A binder for this site on a Streptomyces helix-turn-helix domain-containing protein had a mixed surface to deal with: small and aromatic side chains on one helix, basic ones on another, and loops with exposed backbone groups. It had to cover nonpolar surface without leaving polar groups buried and unpaired. All structures and changes in binding described here were computed from modelled interfaces, and none was measured.

Target sequence: MPLRTNGPEIRRRRELTGMNQAELAKTIGYAPAYVSQIENGNVNAGPRFHRKVAGALGCDVVDITAGALPWGTVGRTYTKAPAA

Starting minibinder, 94 residues: SLEDIVKDALKDGMSKEEILMLGIETIDKTMTALGTSDTTRNTTINNFINTTNALAPGDDDDDVDHEEAVKAAKDPKSPPGRFARRIAAIAAAA

Modelled complex:
């Protein structure tokens, strides 16, 4: 089952690492324009893209995707544990 | 037309992910090399994505290797190669 790419979360994590889009794209072997469209939420990526980005950002695939959640769930994680 | 090119690519067995990866890269590279404005390039990429989503509305389960897709596109006889060449021609004419 295909995972939903959390493009905005990828952007957030990339910015925290200090990489720009071109640096991330070069690291994972994709075109910068493709990475841009993924981060903007315009394109849903496949599993290989997810694995490479997670590796480059030092996180897990589940951190940058929405799993196969049932439709009708409004339980996106809007509330996060407070930062310490 | 973008629609005809995407329809033919789907008929040739290209996945939605392949189409999007190669198409977005090809439009961006072609228009950047020609000095096309950012606005025209962004509009063309958005039109391409919208057209592709309309013709293939589901997500693929494919595990597409971008590097292998790019290699395949270098062969002008292959479906990815034909697709990339046609997309580049549309991008250059925009």
């Amino acid at each position: 089952m295909p995972l939903r790419t959390n493009g905005p979360e990828i952007r957030r994590r990339r910015e925290l690492t200090g990489m720009n889009q071109a640096e991330l794209a070069k690291t994972i072997g994709y075109a910068p324009a493709y990475v841009s469209q993924i981060e903007n939420g315009n394109v849903n990526a496949g599993p290989r893209f997810h694995r490479k980005v997670a590796g480059a950002l030092g996180c897990d695939v589940v951190d940058i995707t929405a799993g196969a959640l049932p439709w009708g769930t409004v339980g996106r994680t809007y509330t996060k544990a407070p930062a310490a | 037309s973008l629609e005809d090119i995407v329809k033919d690519a789907l008929k040739d067995g290209m996945s939605k992910e392949e189409i999007l990866m190669l198409g977005i890269e090809t439009i961006d590279k072609t228009m950047t090399a020609l000095g096309t404005s950012d606005t025209t390039r962004n509009t063309t990429i958005n039109n391409f994505i919208n057209t592709t989503n309309a013709l293939a509305p589901g997500d693929d389960d494919d595990d597409v290797d971008h590097e292998e897709a790019v290699k395949a596109a270098k062969d002008p006889k292959s479906p990815p190669g034909r697709f990339a060449r046609r997309i580049a021609a549309i991008a250059a004419a925009a």

In the starting model, the binder's second helix laid Met21, Ile24, Glu25 and Asp28 along the target's Tyr30 to Gln37 stretch, supported by Ile45 and Ile49 from its third helix. An acidic binder loop followed, with Asp63 and Asp65 forming salt bridges to target Arg48. This design was the first template, meaning the best design so far, on which each trial was built.

Trial 1, p.Val64Leu, came out about level with the template in the prediction. In the binder's acidic loop, valine had only grazed target Tyr30 and Arg48. With leucine, the backbone hydrogen-bonded to Arg48, but other contacts lapsed, including the bond from binder Glu17 to target Gly46. Gains and losses may have cancelled, and valine stayed.

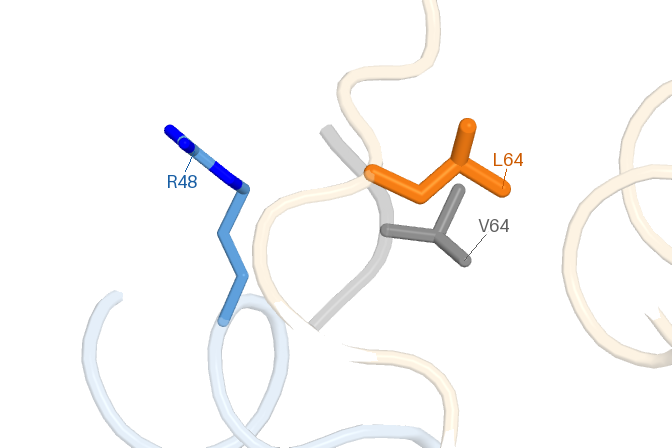
The p.Val64Leu edit beside target Arg48, with the old side chain in gray, the new one in orange and the target in blue. Only one of the repeated predictions is pictured each time, with dashes for its possible hydrogen bonds; the text counts only contacts that most of the models share.

Trial 2 paired p.Glu17Met with p.Asp65Glu and gave a poorer predicted binder. On the second helix, methionine rested against target Gly46 but could not replace glutamate's hydrogen bond to that backbone. In the loop, the longer Glu65 kept the salt bridge to target Arg48 and also reached Lys52, while binder His66 lost its bond to target Gly29. The added charge pairing apparently did not cover the losses, and neither edit was kept.

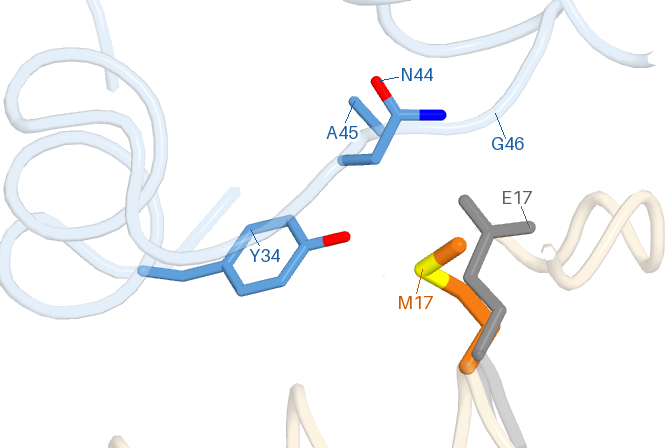
The p.Glu17Met edit with target Tyr34, Asn44, Ala45 and Gly46.

Trial 3 combined p.Lys29Thr, p.Asp59Glu and p.Asp62Glu, and came out ahead in the prediction. Binder Asp59 had touched target Pro2 and hydrogen-bonded to Asn44. In a shifted pose, Glu59 lay against Pro2, Asn44 and Leu69, and its backbone paired with those of target Pro70 and Gly72. Binder Asp61 gained a bond to the backbone of target Met1, while Asp63 lost its bond to that of Arg48. Binder positions 29 and 62 made little or no contact, so the extra methylene at 59 seemed the likeliest cause, though it was not isolated. All three edits entered the template.

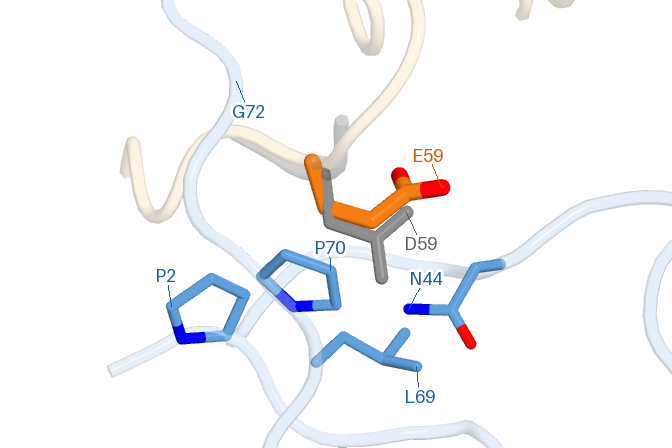
The p.Asp59Glu edit near target Pro2, Asn44, Leu69, Pro70 and Gly72, with the old binder overlaid on the new pose.

In trial 4, p.Glu59Arg left the design behind in the prediction. Of glutamate's target partners, arginine retained only Pro2, and as the pose moved, binder Asp61 let go of target Met1 and Pro2. A long, positive side chain seemed a poor fit at this point in the loop, so Glu59 remained.

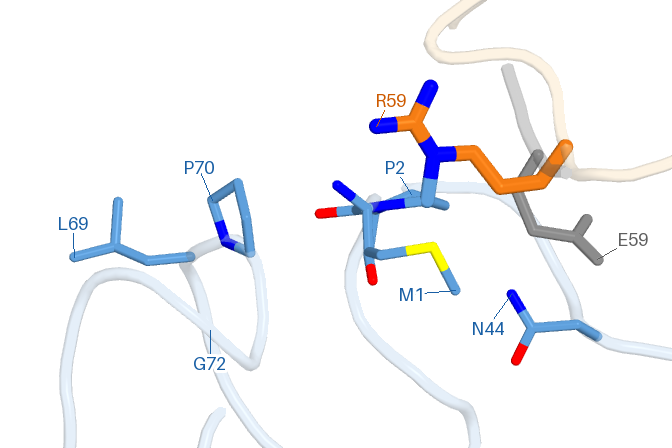
The p.Glu59Arg edit among target Met1, Pro2, Asn44, Leu69, Pro70 and Gly72.

Trial 5 introduced p.Ile24Thr, p.Glu59Asp and p.Glu62Asp, producing a far poorer predicted binder. Ile24 had nestled against target Ala33, Tyr34 and Gln37, whereas the smaller, polar threonine only skimmed Ala33 and Tyr34. The pose shifted, and Asp59 kept only target Asn44. Thinner nonpolar packing and the return to shorter loop residues could both have contributed. The template stood.

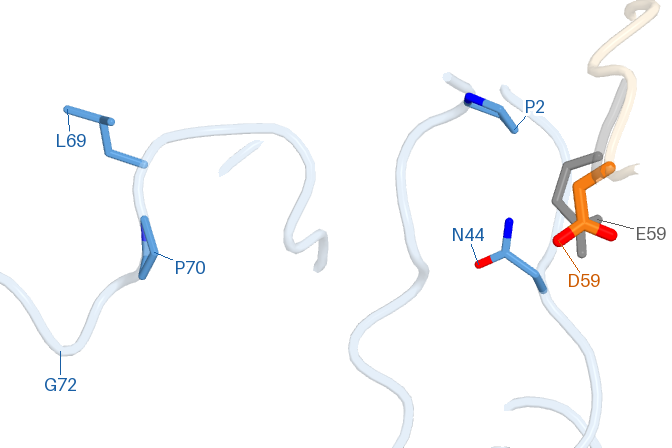
The p.Glu59Asp edit with target Pro2, Asn44, Leu69, Pro70 and Gly72.

With p.Ile24Met, p.Glu59Arg and p.Val64Ala, trial 6 fell far behind in the prediction and was set aside. The binder could not be placed reliably, leaving no new contacts to read. Arg59 had already been unfavorable alone. The larger drop suggested an added cost from flexible methionine replacing branched isoleucine on the helix, from the smaller loop residue, or from both.

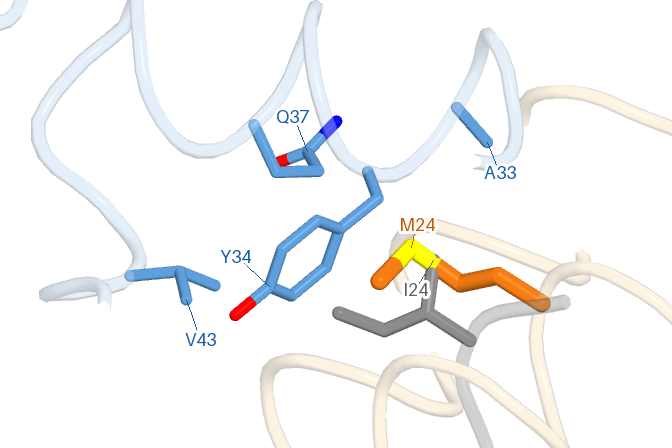
The p.Ile24Met edit with target Ala33, Tyr34, Gln37 and Val43.

Trial 7, p.Glu17Lys with p.Ile24Trp, was a much poorer predicted binder. No trustworthy pose emerged. Lysine reversed the charge of a residue that had bonded to the backbone of target Gly46, and tryptophan may have been too bulky for isoleucine's place beside target Ala33, Tyr34 and Gln37. The effects could not be separated, and both edits were dropped.

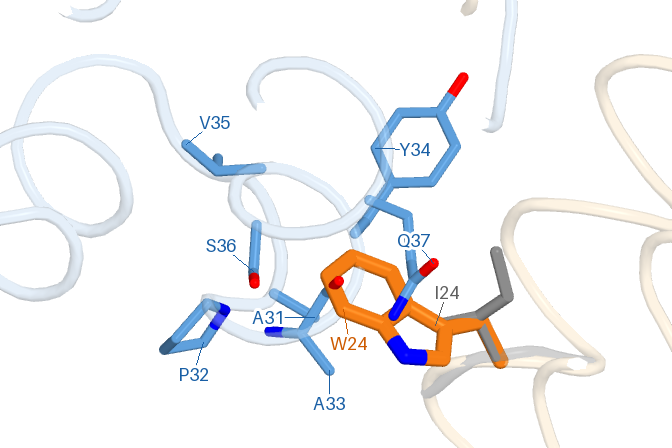
The p.Ile24Trp edit beside target Ala31 through Gln37, with the variant overlaid on the earlier design's pose.

Trial 8 joined p.Met21Thr to p.Glu59Asp and finished far behind in the prediction. Binder Met21 had lain against target Tyr30 and Tyr34, a natural setting for a pliable, sulfur-containing side chain, but short threonine hardly reached Tyr34. In the altered pose, Asp59 hydrogen-bonded to target Asn44 and gave up Leu69, Pro70 and Gly72. Helix and loop both lost contacts, so neither edit could take all the blame, and neither was retained.

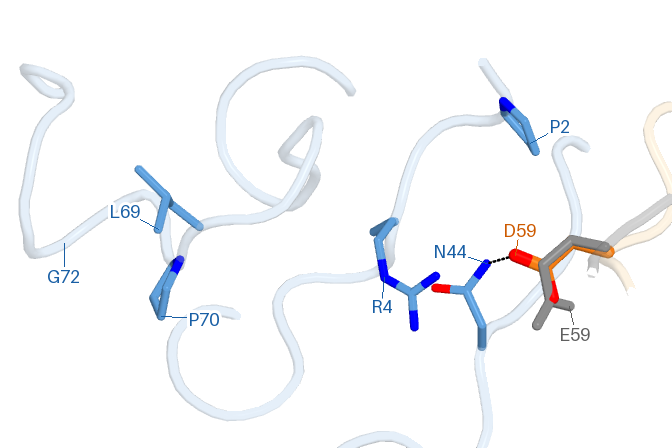
The p.Glu59Asp edit amid target Pro2, Arg4, Asn44, Leu69, Pro70 and Gly72.

The edit in trial 9, p.Glu18Gln, made a poorer predicted binder. Neither side chain at this second-helix position held a stable contact with the target. Yet the pose moved, and binder Glu59 parted from target Leu69, Pro70 and Gly72. The negative charge may have helped orient the binder, although local contacts did not explain the result. Glu18 was kept.

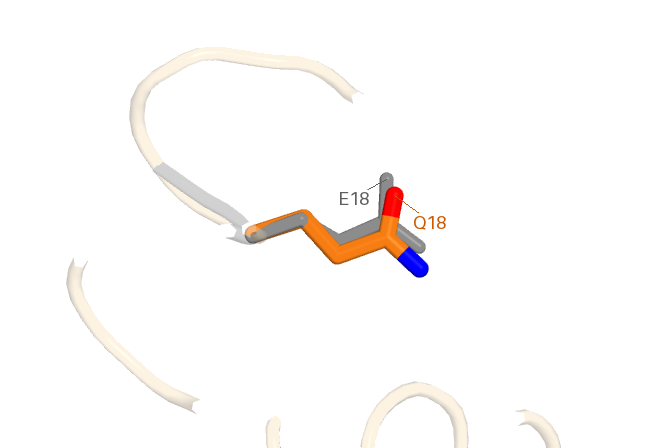
The p.Glu18Gln edit, with the old binder overlaid on the new pose and no target residue near enough to draw.

Trial 10 took p.Glu18Gln together with p.Asp28Thr and came out far behind in the prediction. Binder Asp28 had rested on target Ala33, and the variant had no dependable pose for comparison. Since Gln18 alone had cost less, Thr28 probably added to the damage, perhaps by altering that contact or removing more negative charge. The template was unchanged.

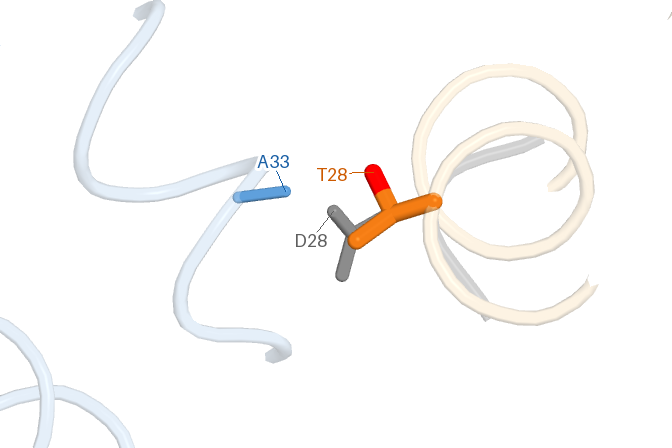
The p.Asp28Thr edit next to target Ala33.

Trial 11, p.Glu25Ala, yielded a better predicted binder. Glutamate had pressed against target Ala31, which alanine only brushed. Elsewhere, binder His66 gained hydrogen bonds to target Tyr30 and the Ile28 backbone, and the backbone of binder Val64 bonded to target Arg48. Replacing a large charged group with a small, helix-favoring one may have let the neighboring surfaces settle together. Ala25 was carried forward.

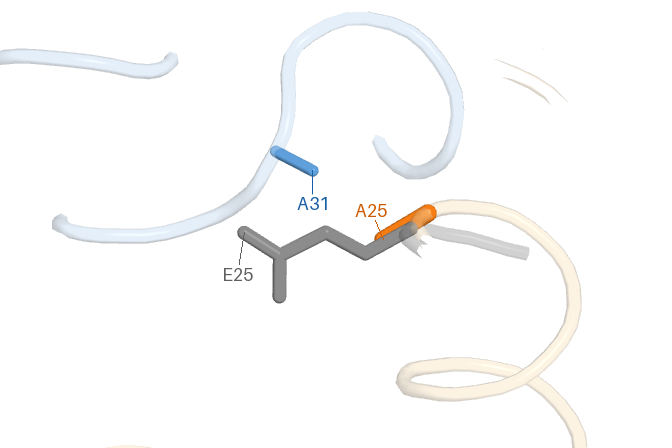
The p.Glu25Ala edit next to target Ala31.

In trial 12, p.Phe48Leu and p.Thr51Ala put the design ahead in the prediction. Both positions lay on the binder's third helix, without lasting target contact before or after, and the only gain was binder His66 settling against target Gly29. Leucine and alanine both suit helices and might have improved the binder's own packing, but the contacts offered little explanation. The pair joined the template together.

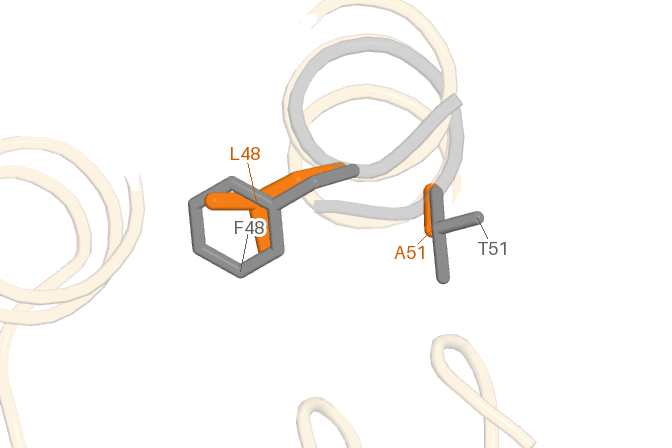
The p.Phe48Leu and p.Thr51Ala edits, with no target residue near enough to draw.

Trial 13 made the edit p.Asp61Ser and came out behind in the prediction. In the loop, Asp61 had hydrogen-bonded to the backbone of target Met1 and touched Met1, Pro2 and Trp71. Serine kept Trp71 and formed a backbone bond with target Val74, but released the target's amino terminus. A carboxylate plausibly suited that end of the chain better than a short hydroxyl, and Asp61 stayed.

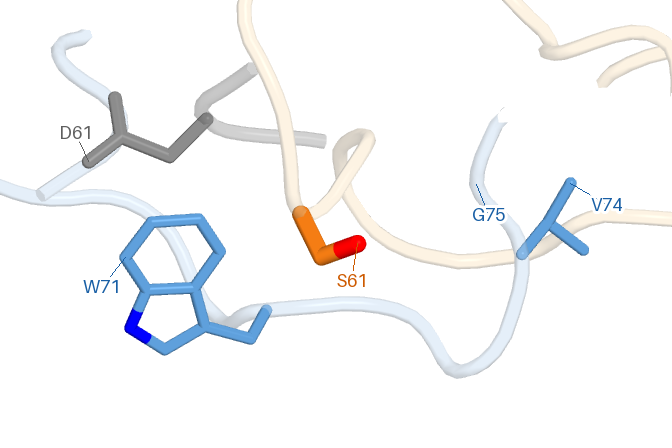
The p.Asp61Ser edit near target Trp71, Val74 and Gly75, with the old binder overlaid on the new pose.

Trial 14 brought together p.Leu20Pro, p.Met21Leu and p.Glu68Arg, giving a far poorer predicted binder. Pro20 met target Val43 more closely than leucine had, but proline lacks a backbone amide hydrogen and may have distorted the second helix. Leu21 held target Tyr34 and lost Tyr30. On the fourth helix, Arg68 forfeited glutamate's salt bridge to target Lys80, as expected for like charges. The pose also shifted, loosening binder Glu59. Any of the edits could have hurt, and all were discarded.

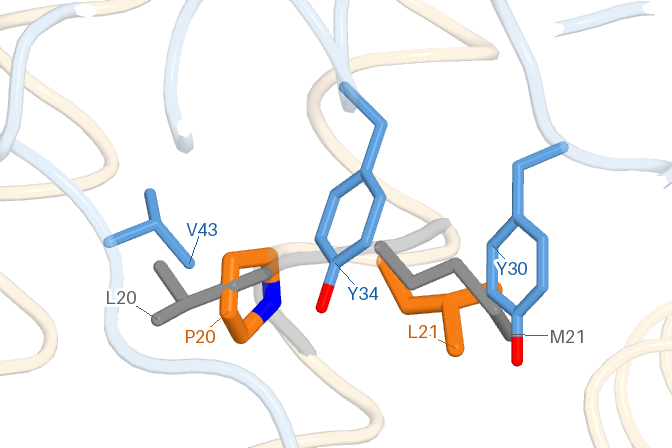
The p.Met21Leu and p.Leu20Pro edits with target Tyr30, Tyr34 and Val43.

Trial 15, p.Asp12Glu, left predicted binding essentially unchanged. Either acid, on the binder's first helix, made only glancing contact with target Tyr78. Extra length with the same charge seemed to matter little at this edge, and the template kept Asp12.

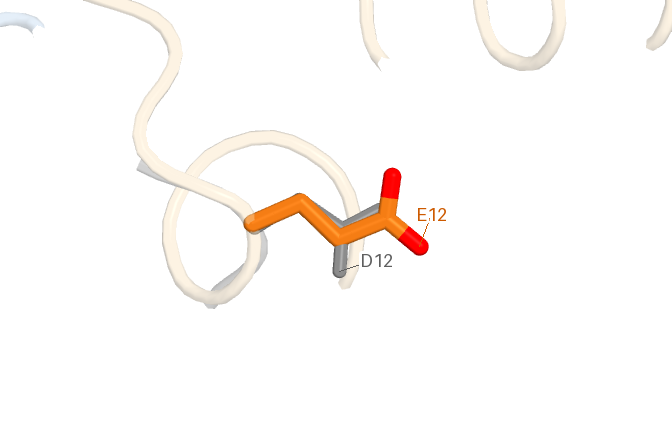
The p.Asp12Glu edit, with no target residue within drawing range.

Trial 16, comprising p.Leu20Ile, p.Glu62Arg and p.Val64Tyr, landed far behind in the prediction. In the template, binder Leu20 lightly touched target Tyr34 and Val43, Glu62 now bonded to the backbone of target Arg76, and the Val64 backbone bonded to target Arg48. The variant's placement was too uncertain to interpret. Charge reversal near an arginine, added bulk in the loop and beta branching in the helix were all possible causes. None of the edits was adopted.

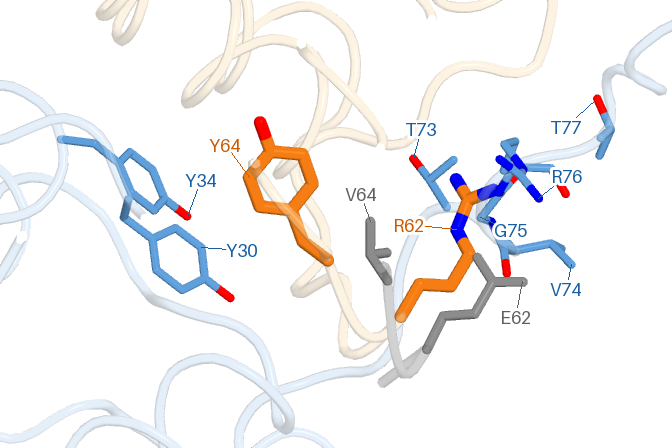
The p.Glu62Arg and p.Val64Tyr edits near target Tyr30, Tyr34 and Thr73 through Thr77, with the variant overlaid on the earlier design's pose.

With p.Glu17Gln, trial 17 gave a far poorer predicted binder. Binder Glu17 by then only grazed target Tyr30, Tyr34 and Gly46, and glutamine was similarly loose beside Ala45 and Gly46. Farther off, binder His66 lost its bonds to the backbones of target Ile28 and Gly29, and Val64 its bond to Arg48, although binder Asp63 and Asp65 gained polar contacts. Such faint local contacts did not explain so large a drop. Every replacement tried at 17 removed the negative charge, suggesting that the charge itself mattered. Glu17 was retained.

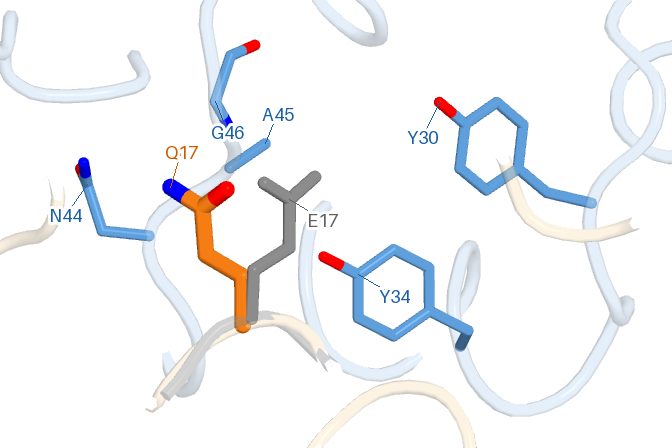
The p.Glu17Gln edit with target Tyr30, Tyr34, Asn44, Ala45 and Gly46.

The best design overall was the template from trial 12, carrying p.Glu25Ala, p.Lys29Thr, p.Phe48Leu, p.Thr51Ala, p.Asp59Glu and p.Asp62Glu. It was a far better predicted binder than the start, with a confidently modelled interface.

Final sequence: SLEDIVKDALKDGMSKEEILMLGIATIDTTMTALGTSDTTRNTTINNLINATNALAPGEDDEDVDHEEAVKAAKDPKSPPGRFARRIAAIAAAA

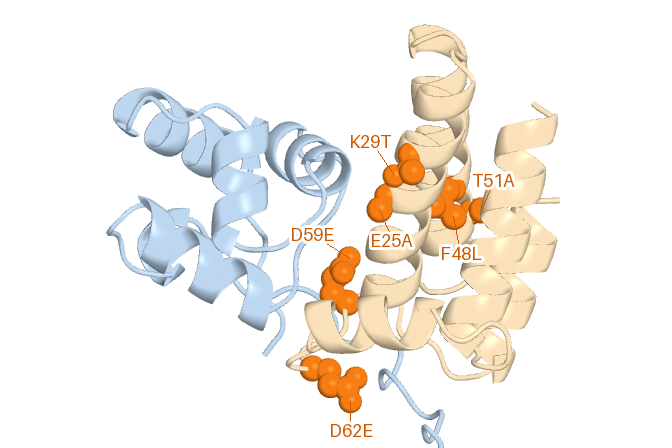
The whole final complex, with the target in pale blue, the binder in pale orange and side chains that differ from the start as orange spheres.

For this target, the predictions favored a nonpolar patch bordered by acidic residues. Binder Met21 covered target Tyr30 and Tyr34, Ile24 fitted against Ala33, Tyr34 and Gln37, and Ile45 and Ile49 extended the patch around Gln37. Alongside, alanine was preferred to glutamate at binder position 25, and Asp28 was retained against target Ala33. In the binder's loop, the favored residues were glutamate at 59, with its backbone paired to target Pro70 and Gly72, and aspartate at 61, facing the amino terminus. Binder Asp63, Asp65 and Glu68 complemented the target's basic Arg48, Arg51 and Lys80, while His66 hydrogen-bonded along target Ile28 to Tyr30.

The predictions also favored glutamate at binder positions 17 and 18, the latter meeting target Arg76 and Tyr78 in the final model. They argued against neutralizing these acids, even where direct contact looked slight, and against arginine at 59 or serine at 61. Replacing Met21 or Ile24, putting proline in the second helix, or reversing the charge at 62 or 68 also looked best avoided, though that evidence came only from combined edits.